A phenylalanine on an exposed strand sits at the heart of this site on a bacterial putative pre-16S rRNA nuclease, within reach of every binding loop of the nanobody examined here. All structures and binding effects below are computed predictions, and none has been measured.

Target sequence: MIKTVLGFDFGTKYIGVAVGYTSPLMAQPLTSLIAQKGEPPWKEIDTLIKTWSPDALIVGMPLNMDGSEQPMTQSAGLFSENLKQRFHLPIFAVDERLTTIEARARLFSSGGYKALQKKAIDSVSAQLIVEMWLESTRYE

Starting nanobody: QLQLVESGGGLVQAGGSMRLSCAASRNIRNNPMGWHRQAPGKQRELVAKIDNFGTYYADSVKGRFTISRDNTKNTVYLQMNSLKVEDTAVYYCAAQGLLTAENYWGQGTQVTVSS

Predicted structure:
Amino acid sequence: MIKTVLGFDFGTKYIGVAVGYTSPLMAQPLTSLIAQKGEPPWKEIDTLIKTWSPDALIVGMPLNMDGSEQPMTQSAGLFSENLKQRFHLPIFAVDERLTTIEARARLFSSGGYKALQKKAIDSVSAQLIVEMWLESTRYE
Amino acid sequence: QLQLVESGGGLVQAGGSMRLSCAASRNIRNNPMGWHRQAPGKQRELVAKIDNFGTYYADSVKGRFTISRDNTKNTVYLQMNSLKVEDTAVYYCAAQGLLTAENYWGQGTQVTVSS
Repeated sequence: MIKTVLGFDFGTKYIGVAVGYTSPLMAQPLTSLIAQKGEPPWKEIDTLIKTWSPDALIVGMPLNMDGSEQPMTQSAGLFSENLKQRFHLPIFAVDERLTTIEARARLFSSGGYKALQKKAIDSVSAQLIVEMWLESTRYE
Repeated sequence: QLQLVESGGGLVQAGGSMRLSCAASRNIRNNPMGWHRQAPGKQRELVAKIDNFGTYYADSVKGRFTISRDNTKNTVYLQMNSLKVEDTAVYYCAAQGLLTAENYWGQGTQVTVSS
């Protein structure tokens, strides 16, 4: 039974991270990691996985609004394959269309323009990815 | 419960085409979906998989089979072209559960390719 997940908003420079729970359904933003030239910071990711002990990992897939793939989609796929090989956890993909727009809106509502920092946007985008995944579990 | 019902199987001549459908009882937008097959006396094998990362095909069917899905109909398809006698099997639809990471399975549909 999957109880705890970590979610990732993959980018070539930054990776947003959030944690999620299936009982009760909730997600929280955690941090934003720095990826050097598309190389994820695997030591920091390992530390997060050891700290949170997730049962599964969630990766957002940056699709176009019509659902077609874009170049970042392939990079997120490679990141996910590396996660699987390194950590041997189930990996799920979530369609992340509109997450950045919603993350900015959520942060602005809570703290105005001062809350719109890049690190906060990335981690709330990851939170939204986890929330979308959690909503899908609601019908199981 | 997520329920899966396959349809579209039957008898087809070698070189022919067939389309299998898998109707899900609810939204499968974020579930990894797949087709597996089991020939008599063999182990069940993954044939094709589709998720939000993309698609995967076994080498034995690559270029001949196409997996797709229509999330508005909660349905996954397997288009099978250039069918061969060795494609004869029971074809099973699978959905990976989000809460367990284990597969939900359909009952299967028989595909028989005659020469």

Numbering runs sequentially along each chain, without an antibody scheme. The central ring, target Phe92, meets binder Pro32 in CDR1, Phe53 in CDR2, and Gln96 and Leu98 in CDR3. Its strand continues through Ala93, Val94 and Asp95, while a nearby helix carries Trp133, Ser136 and Thr137 and leads to the target's last residue, Glu140. Each mutant is made from, and compared with, the current lead, initially the starting nanobody.

L98N, in CDR3, is predicted to be harmless but no improvement, so leucine stays. Leucine lies against target Phe92, Trp133, Ser136, Thr137 and Glu140. Asparagine keeps the aromatic contacts and the backbone hydrogen bond to Glu140, and forms a hydrogen bond to Ser136 that may offset the lost packing.

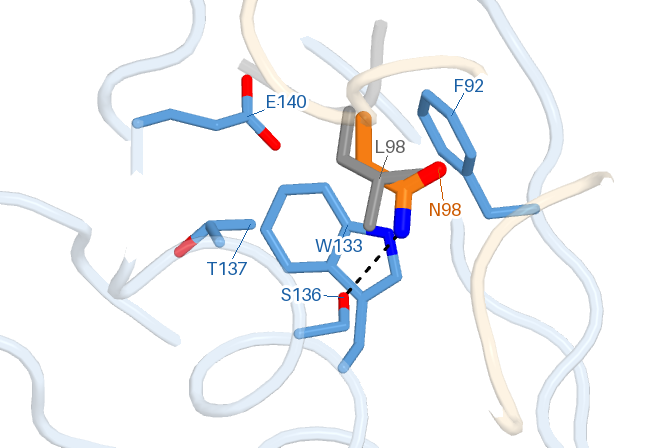
L98N, with the old side chain in gray, the new one in orange, and target Phe92, Trp133, Ser136, Thr137 and Glu140 in blue. Throughout, dashed lines are the polar contacts of just the one model drawn; some don't hold up in repeat predictions, and the text doesn't count them.

N52F, in CDR2, comes out far behind in the prediction. Binder Asn52 rests on target Ala93 and hydrogen-bonds to its backbone, whereas the mutant cannot be placed reliably on the target. A phenyl ring cannot make that bond and may also crowd the strand.

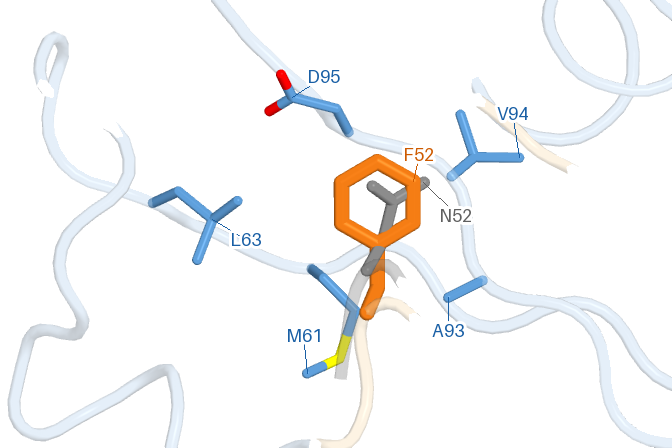
N52F beside target Met61, Ala93, Val94 and Asp95.

G97N, in CDR3, is expected to help, and the mutant becomes the current lead. Glycine only grazes target Phe92 and Glu140, while asparagine settles against Glu140. That glutamate also gains a salt bridge with binder Arg26 and hydrogen bonds with Asn31 and Tyr104, though it loses its bond to the Leu99 backbone. The benefit may lie in this rearranged polar network.

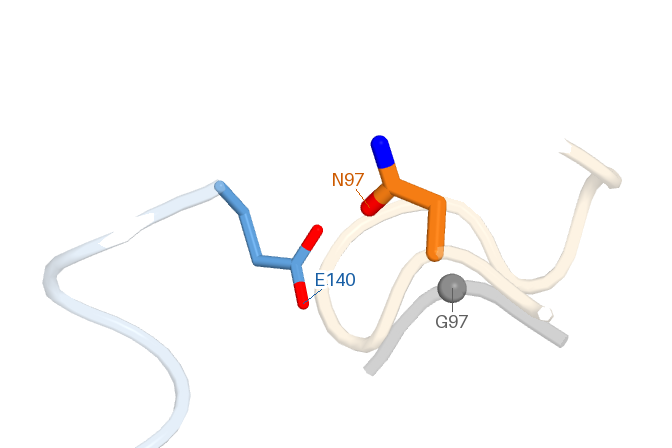
G97N beside target Glu140.

N97S leaves the prediction essentially level, and Asn97 is retained. Serine hydrogen-bonds to target Glu140 where asparagine leaned on it, but binder Arg26 loses its salt bridge and Leu99 its contact with target Thr22. Either small polar side chain appears to serve.

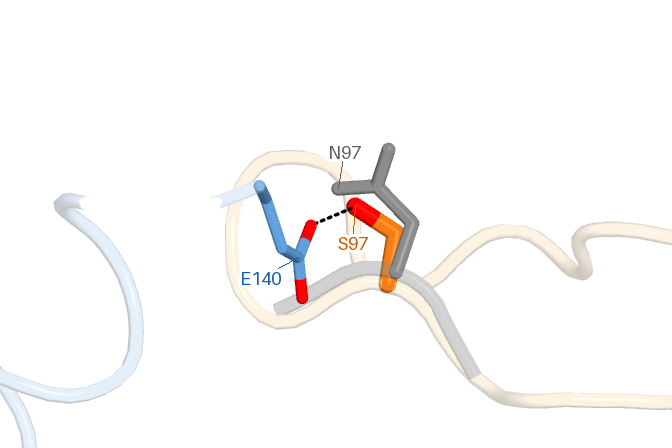
N97S next to target Glu140.

L98Y is predicted to be harmful. Tyrosine reaches the same target residues as leucine, but elsewhere binder Phe53 parts from Phe92, and Asn30 and Asn31 lose their hydrogen bonds to target Ser136 and Glu140, respectively. The larger side chain may fit only by displacing the neighbouring loops.

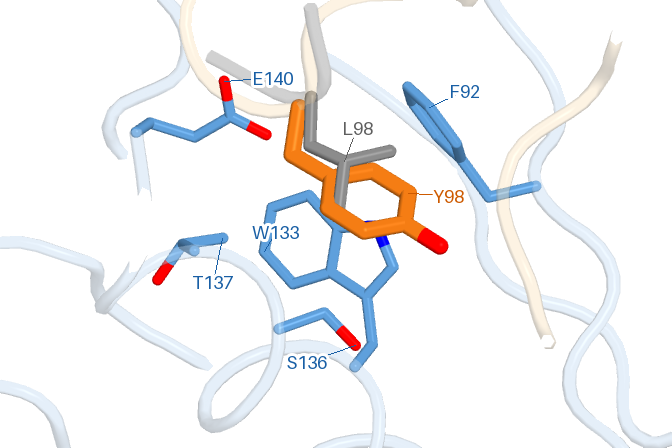
L98Y among target Phe92, Trp133, Ser136, Thr137 and Glu140.

L98F is expected to hurt severely. Leucine's bridge between the target's strand and helix gives way to a complex too uncertain to interpret. Together with the tyrosine result, this suggests that an aromatic ring suits the space poorly.

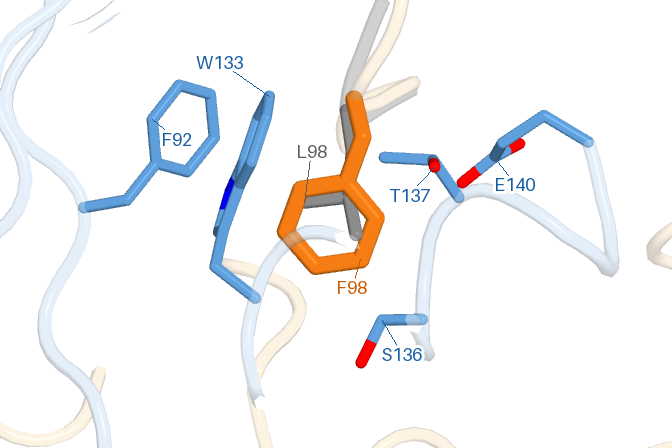
L98F with target Phe92, Trp133 and Thr137.

With P32L, in CDR1, the prediction falls far behind the current lead. Proline sits against target Phe92, and the leucine mutant has no dependable docking geometry. Proline's compact shape or its restraint of the loop could matter, but this substitution cannot separate the two.

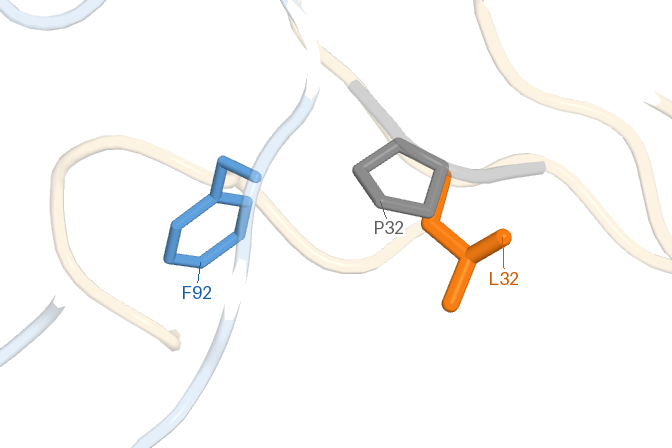
P32L, laid onto the earlier design's pose, beside target Phe92.

N31R, also in CDR1, is predicted to be very helpful and is carried forward. Asparagine's hydrogen bond to target Glu140 becomes a salt bridge, and arginine also bonds to the backbone of Ser136. Binder Asn30 trades its bond to Ser136 for one to the Asp95 backbone and touches Val94, while Arg26 gives up its bonds to Tyr139 and Glu140. A long, positive side chain seems well matched to the helix end and its acidic tail.

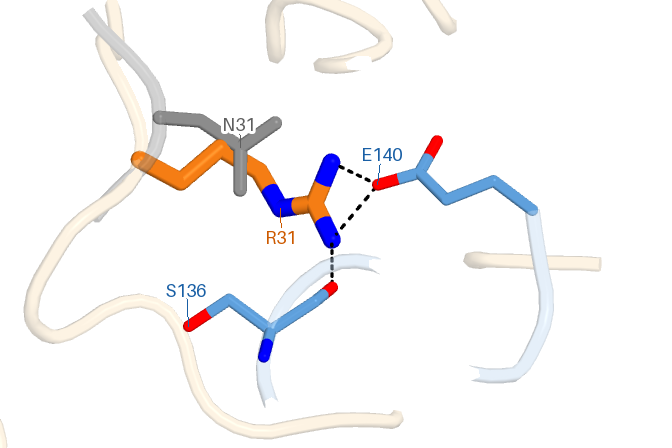
N31R with target Ser136 and Glu140.

A101Q, in CDR3, comes out ahead in the prediction and joins the current lead. Alanine, which touched target Pro90 in the starting complex, has no consistent partner by this stage. Glutamine reaches Pro90, and binder Leu98 gains packing against Glu140 as Tyr104 loses its hydrogen bond there. The extra length plausibly accounts for the gain.

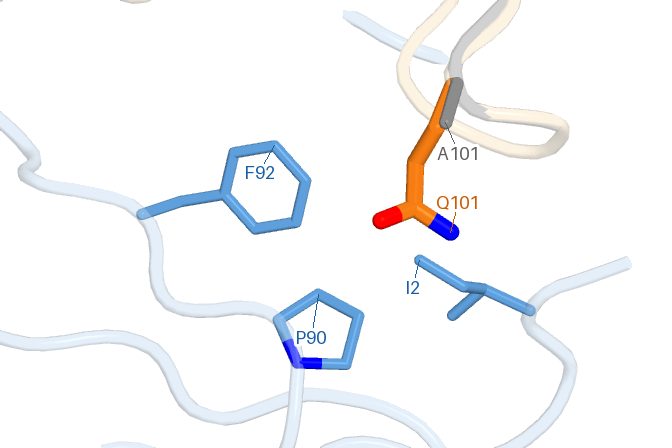
A101Q near target Ile2, Pro90 and Phe92.

L99Y, in the same loop, is expected to hurt. Both residues lie against target Met1, Thr22, Thr137 and Glu140 and form a main-chain hydrogen bond with Ile2. Binder Asn97 loses packing against Glu140 while Tyr104 regains its bond, an exchange that does not clearly explain the decline.

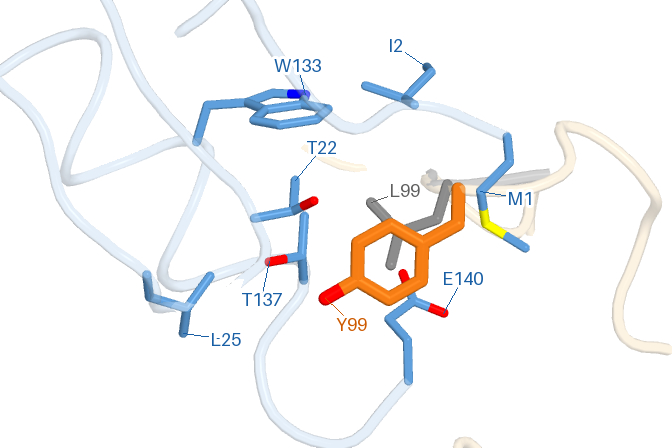
L99Y among target Met1, Ile2, Thr22, Thr137 and Glu140.

L99F is predicted to be very harmful. Leucine spans the target's two chain ends, but no trustworthy arrangement emerges for phenylalanine. Since tyrosine also fares poorly, a rigid ring may be hard to accommodate here.

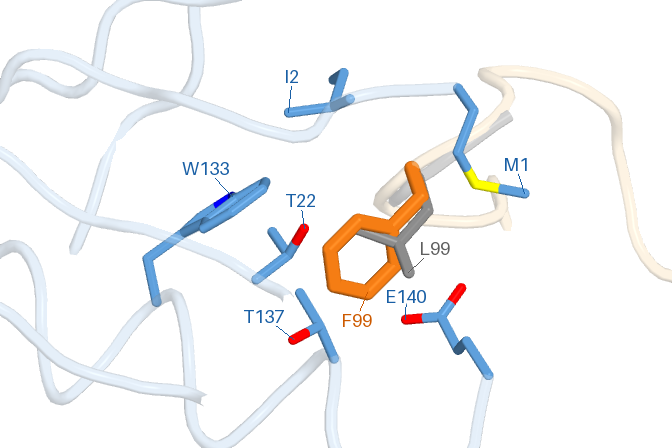
L99F, laid onto the earlier design's pose, with target Met1, Ile2, Thr22 and Thr137.

N30F, in CDR1, comes out behind in the prediction. The ring keeps contact with target Val94 and reaches Met132 and Trp133, but the hydrogen bond to the Asp95 backbone passes to binder Arg29. Binder Phe53 loses Met61, Leu98 loses Trp133, and Asn97 loses a hydrogen bond to Glu140. The new packing apparently comes at its neighbours' expense.

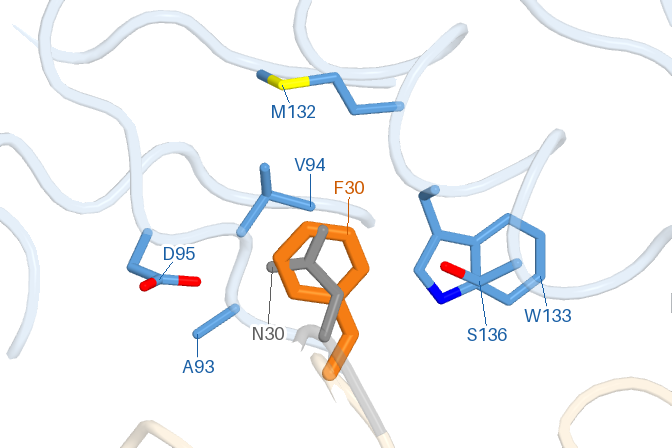
N30F with target Val94, Asp95, Met132 and Trp133.

L99T makes little predicted difference, and the current lead stands. Threonine gives up leucine's packing against target Met1, Thr22 and Glu140, yet keeps Thr137 and the main-chain bond with Ile2, and adds a backbone bond to Glu140. Much of leucine's nonpolar surface therefore seems dispensable.

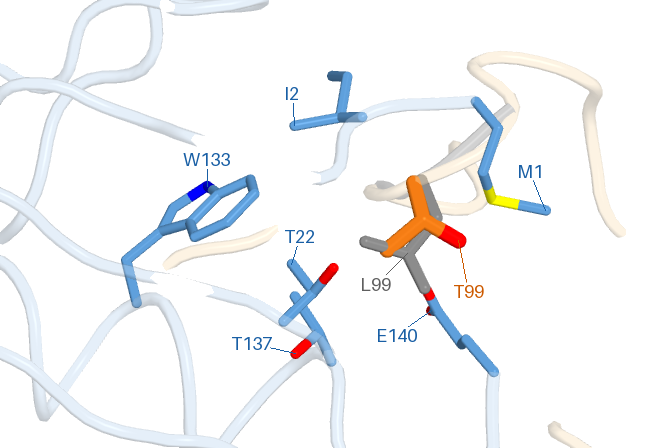
L99T near target Met1, Ile2, Thr22, Thr137 and Glu140.

N30L is expected to hurt badly. Leucine touches target Val94 and Ser136 but cannot replace asparagine's bond to the Asp95 backbone. Binder Arg31 also loses its bond to Ser136, and Asn97 and Leu98 lose packing against Glu140 and Trp133, respectively. Both substitutions at position 30 point to a preference for a polar group facing the strand.

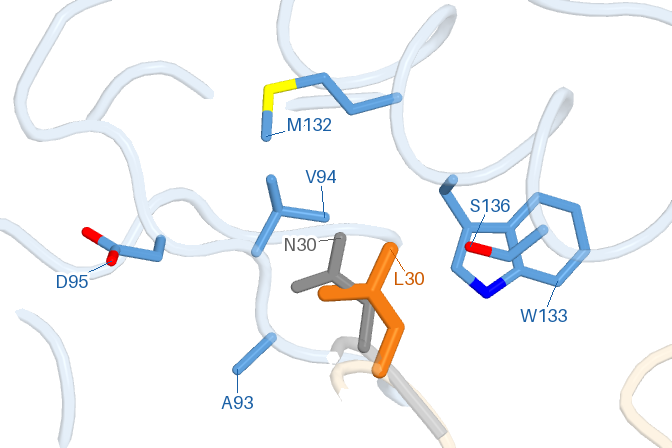
N30L beside target Val94, Asp95 and Ser136.

For N52I, in CDR2, the predicted harm is large. Isoleucine spreads beyond target Ala93 to Met61, Val94 and Asp95, but forfeits the hydrogen bond to the Ala93 backbone. Covering a backbone polar group without a partner is costly, which may explain why wider contact does not compensate.

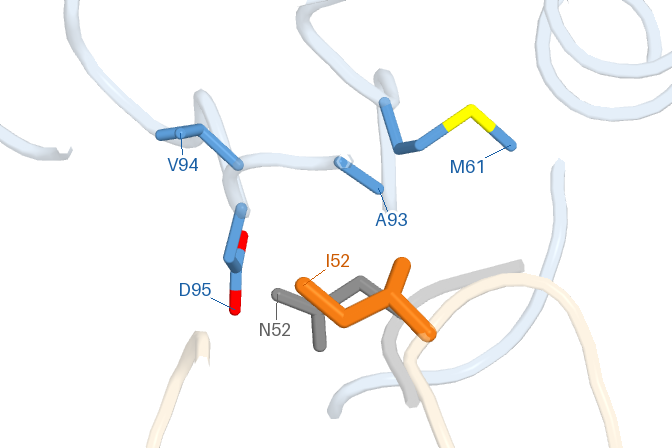
N52I with target Met61, Ala93, Val94 and Asp95.

L99R is predicted to be harmless, with no gain to carry forward. Arginine preserves leucine's contacts and hydrogen-bonds to the backbone of target Glu140, although binder Asn97 loses its bond to that residue and Leu98 its packing there. A flexible chain may adapt where a ring cannot.

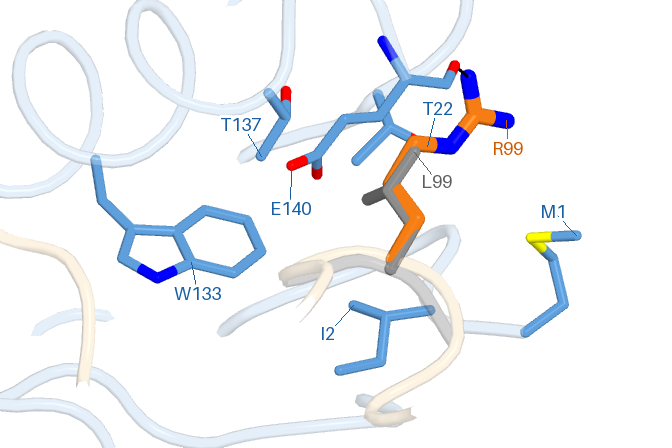
L99R among target Met1, Ile2, Thr22, Thr137 and Glu140.

L98P comes out far behind in the prediction. Proline still touches target Trp133, Thr137 and Glu140, but loses Phe92, Ser136 and the backbone hydrogen bond to Glu140. Its short reach and lack of a backbone NH are both plausible causes.

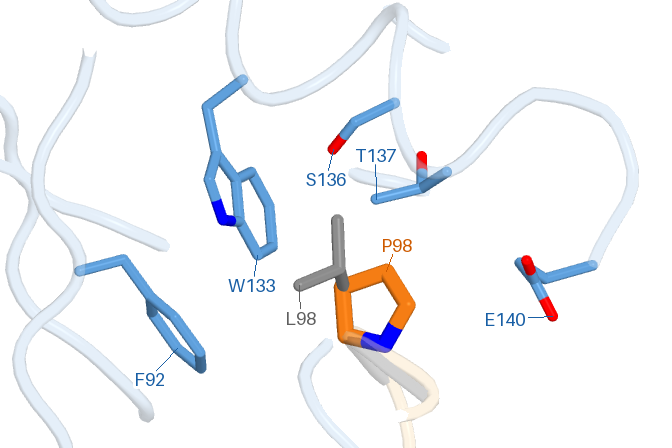
L98P with target Phe92, Trp133, Ser136, Thr137 and Glu140.

The best design of the series is N31R+G97N+A101Q, which comes out far ahead of the starting nanobody in the prediction and has a confidently modelled interface.

Its sequence: QLQLVESGGGLVQAGGSMRLSCAASRNIRNRPMGWHRQAPGKQRELVAKIDNFGTYYADSVKGRFTISRDNTKNTVYLQMNSLKVEDTAVYYCAAQNLLTQENYWGQGTQVTVSS

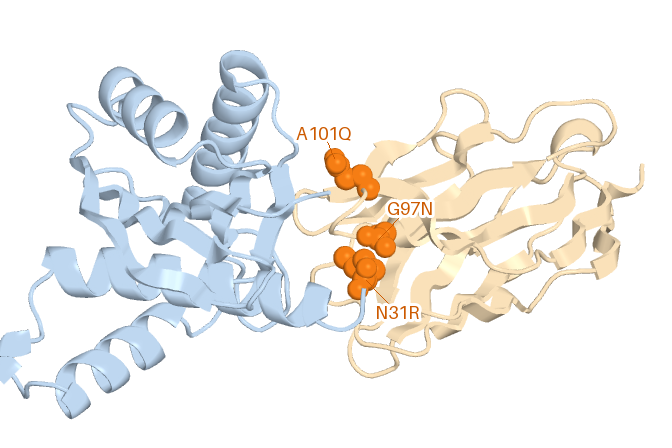
The whole complex, with the target in pale blue, the binder in pale orange and the side chains of N31R+G97N+A101Q as orange spheres.

Against this target, the predictions favor compact packing around Phe92, bordered by well-placed polar groups. Binder Pro32, Phe53 and Leu98 supply the packing, though Phe53 is never varied and asparagine can stand in at 98. Asparagines at binder positions 30 and 52 satisfy the target backbone at Asp95 and Ala93. Target Glu140 is best met by arginine at 31 and a small polar residue, asparagine or serine, at 97, while glutamine at 101 reaches target Pro90. Position 99 bonds through its main chain to target Ile2 and accepts leucine, threonine or arginine.

The predictions disfavor aromatic rings at 98 and 99, proline at 98, leucine at 32, and nonpolar replacements at 30 and 52, even when these touch more of the target.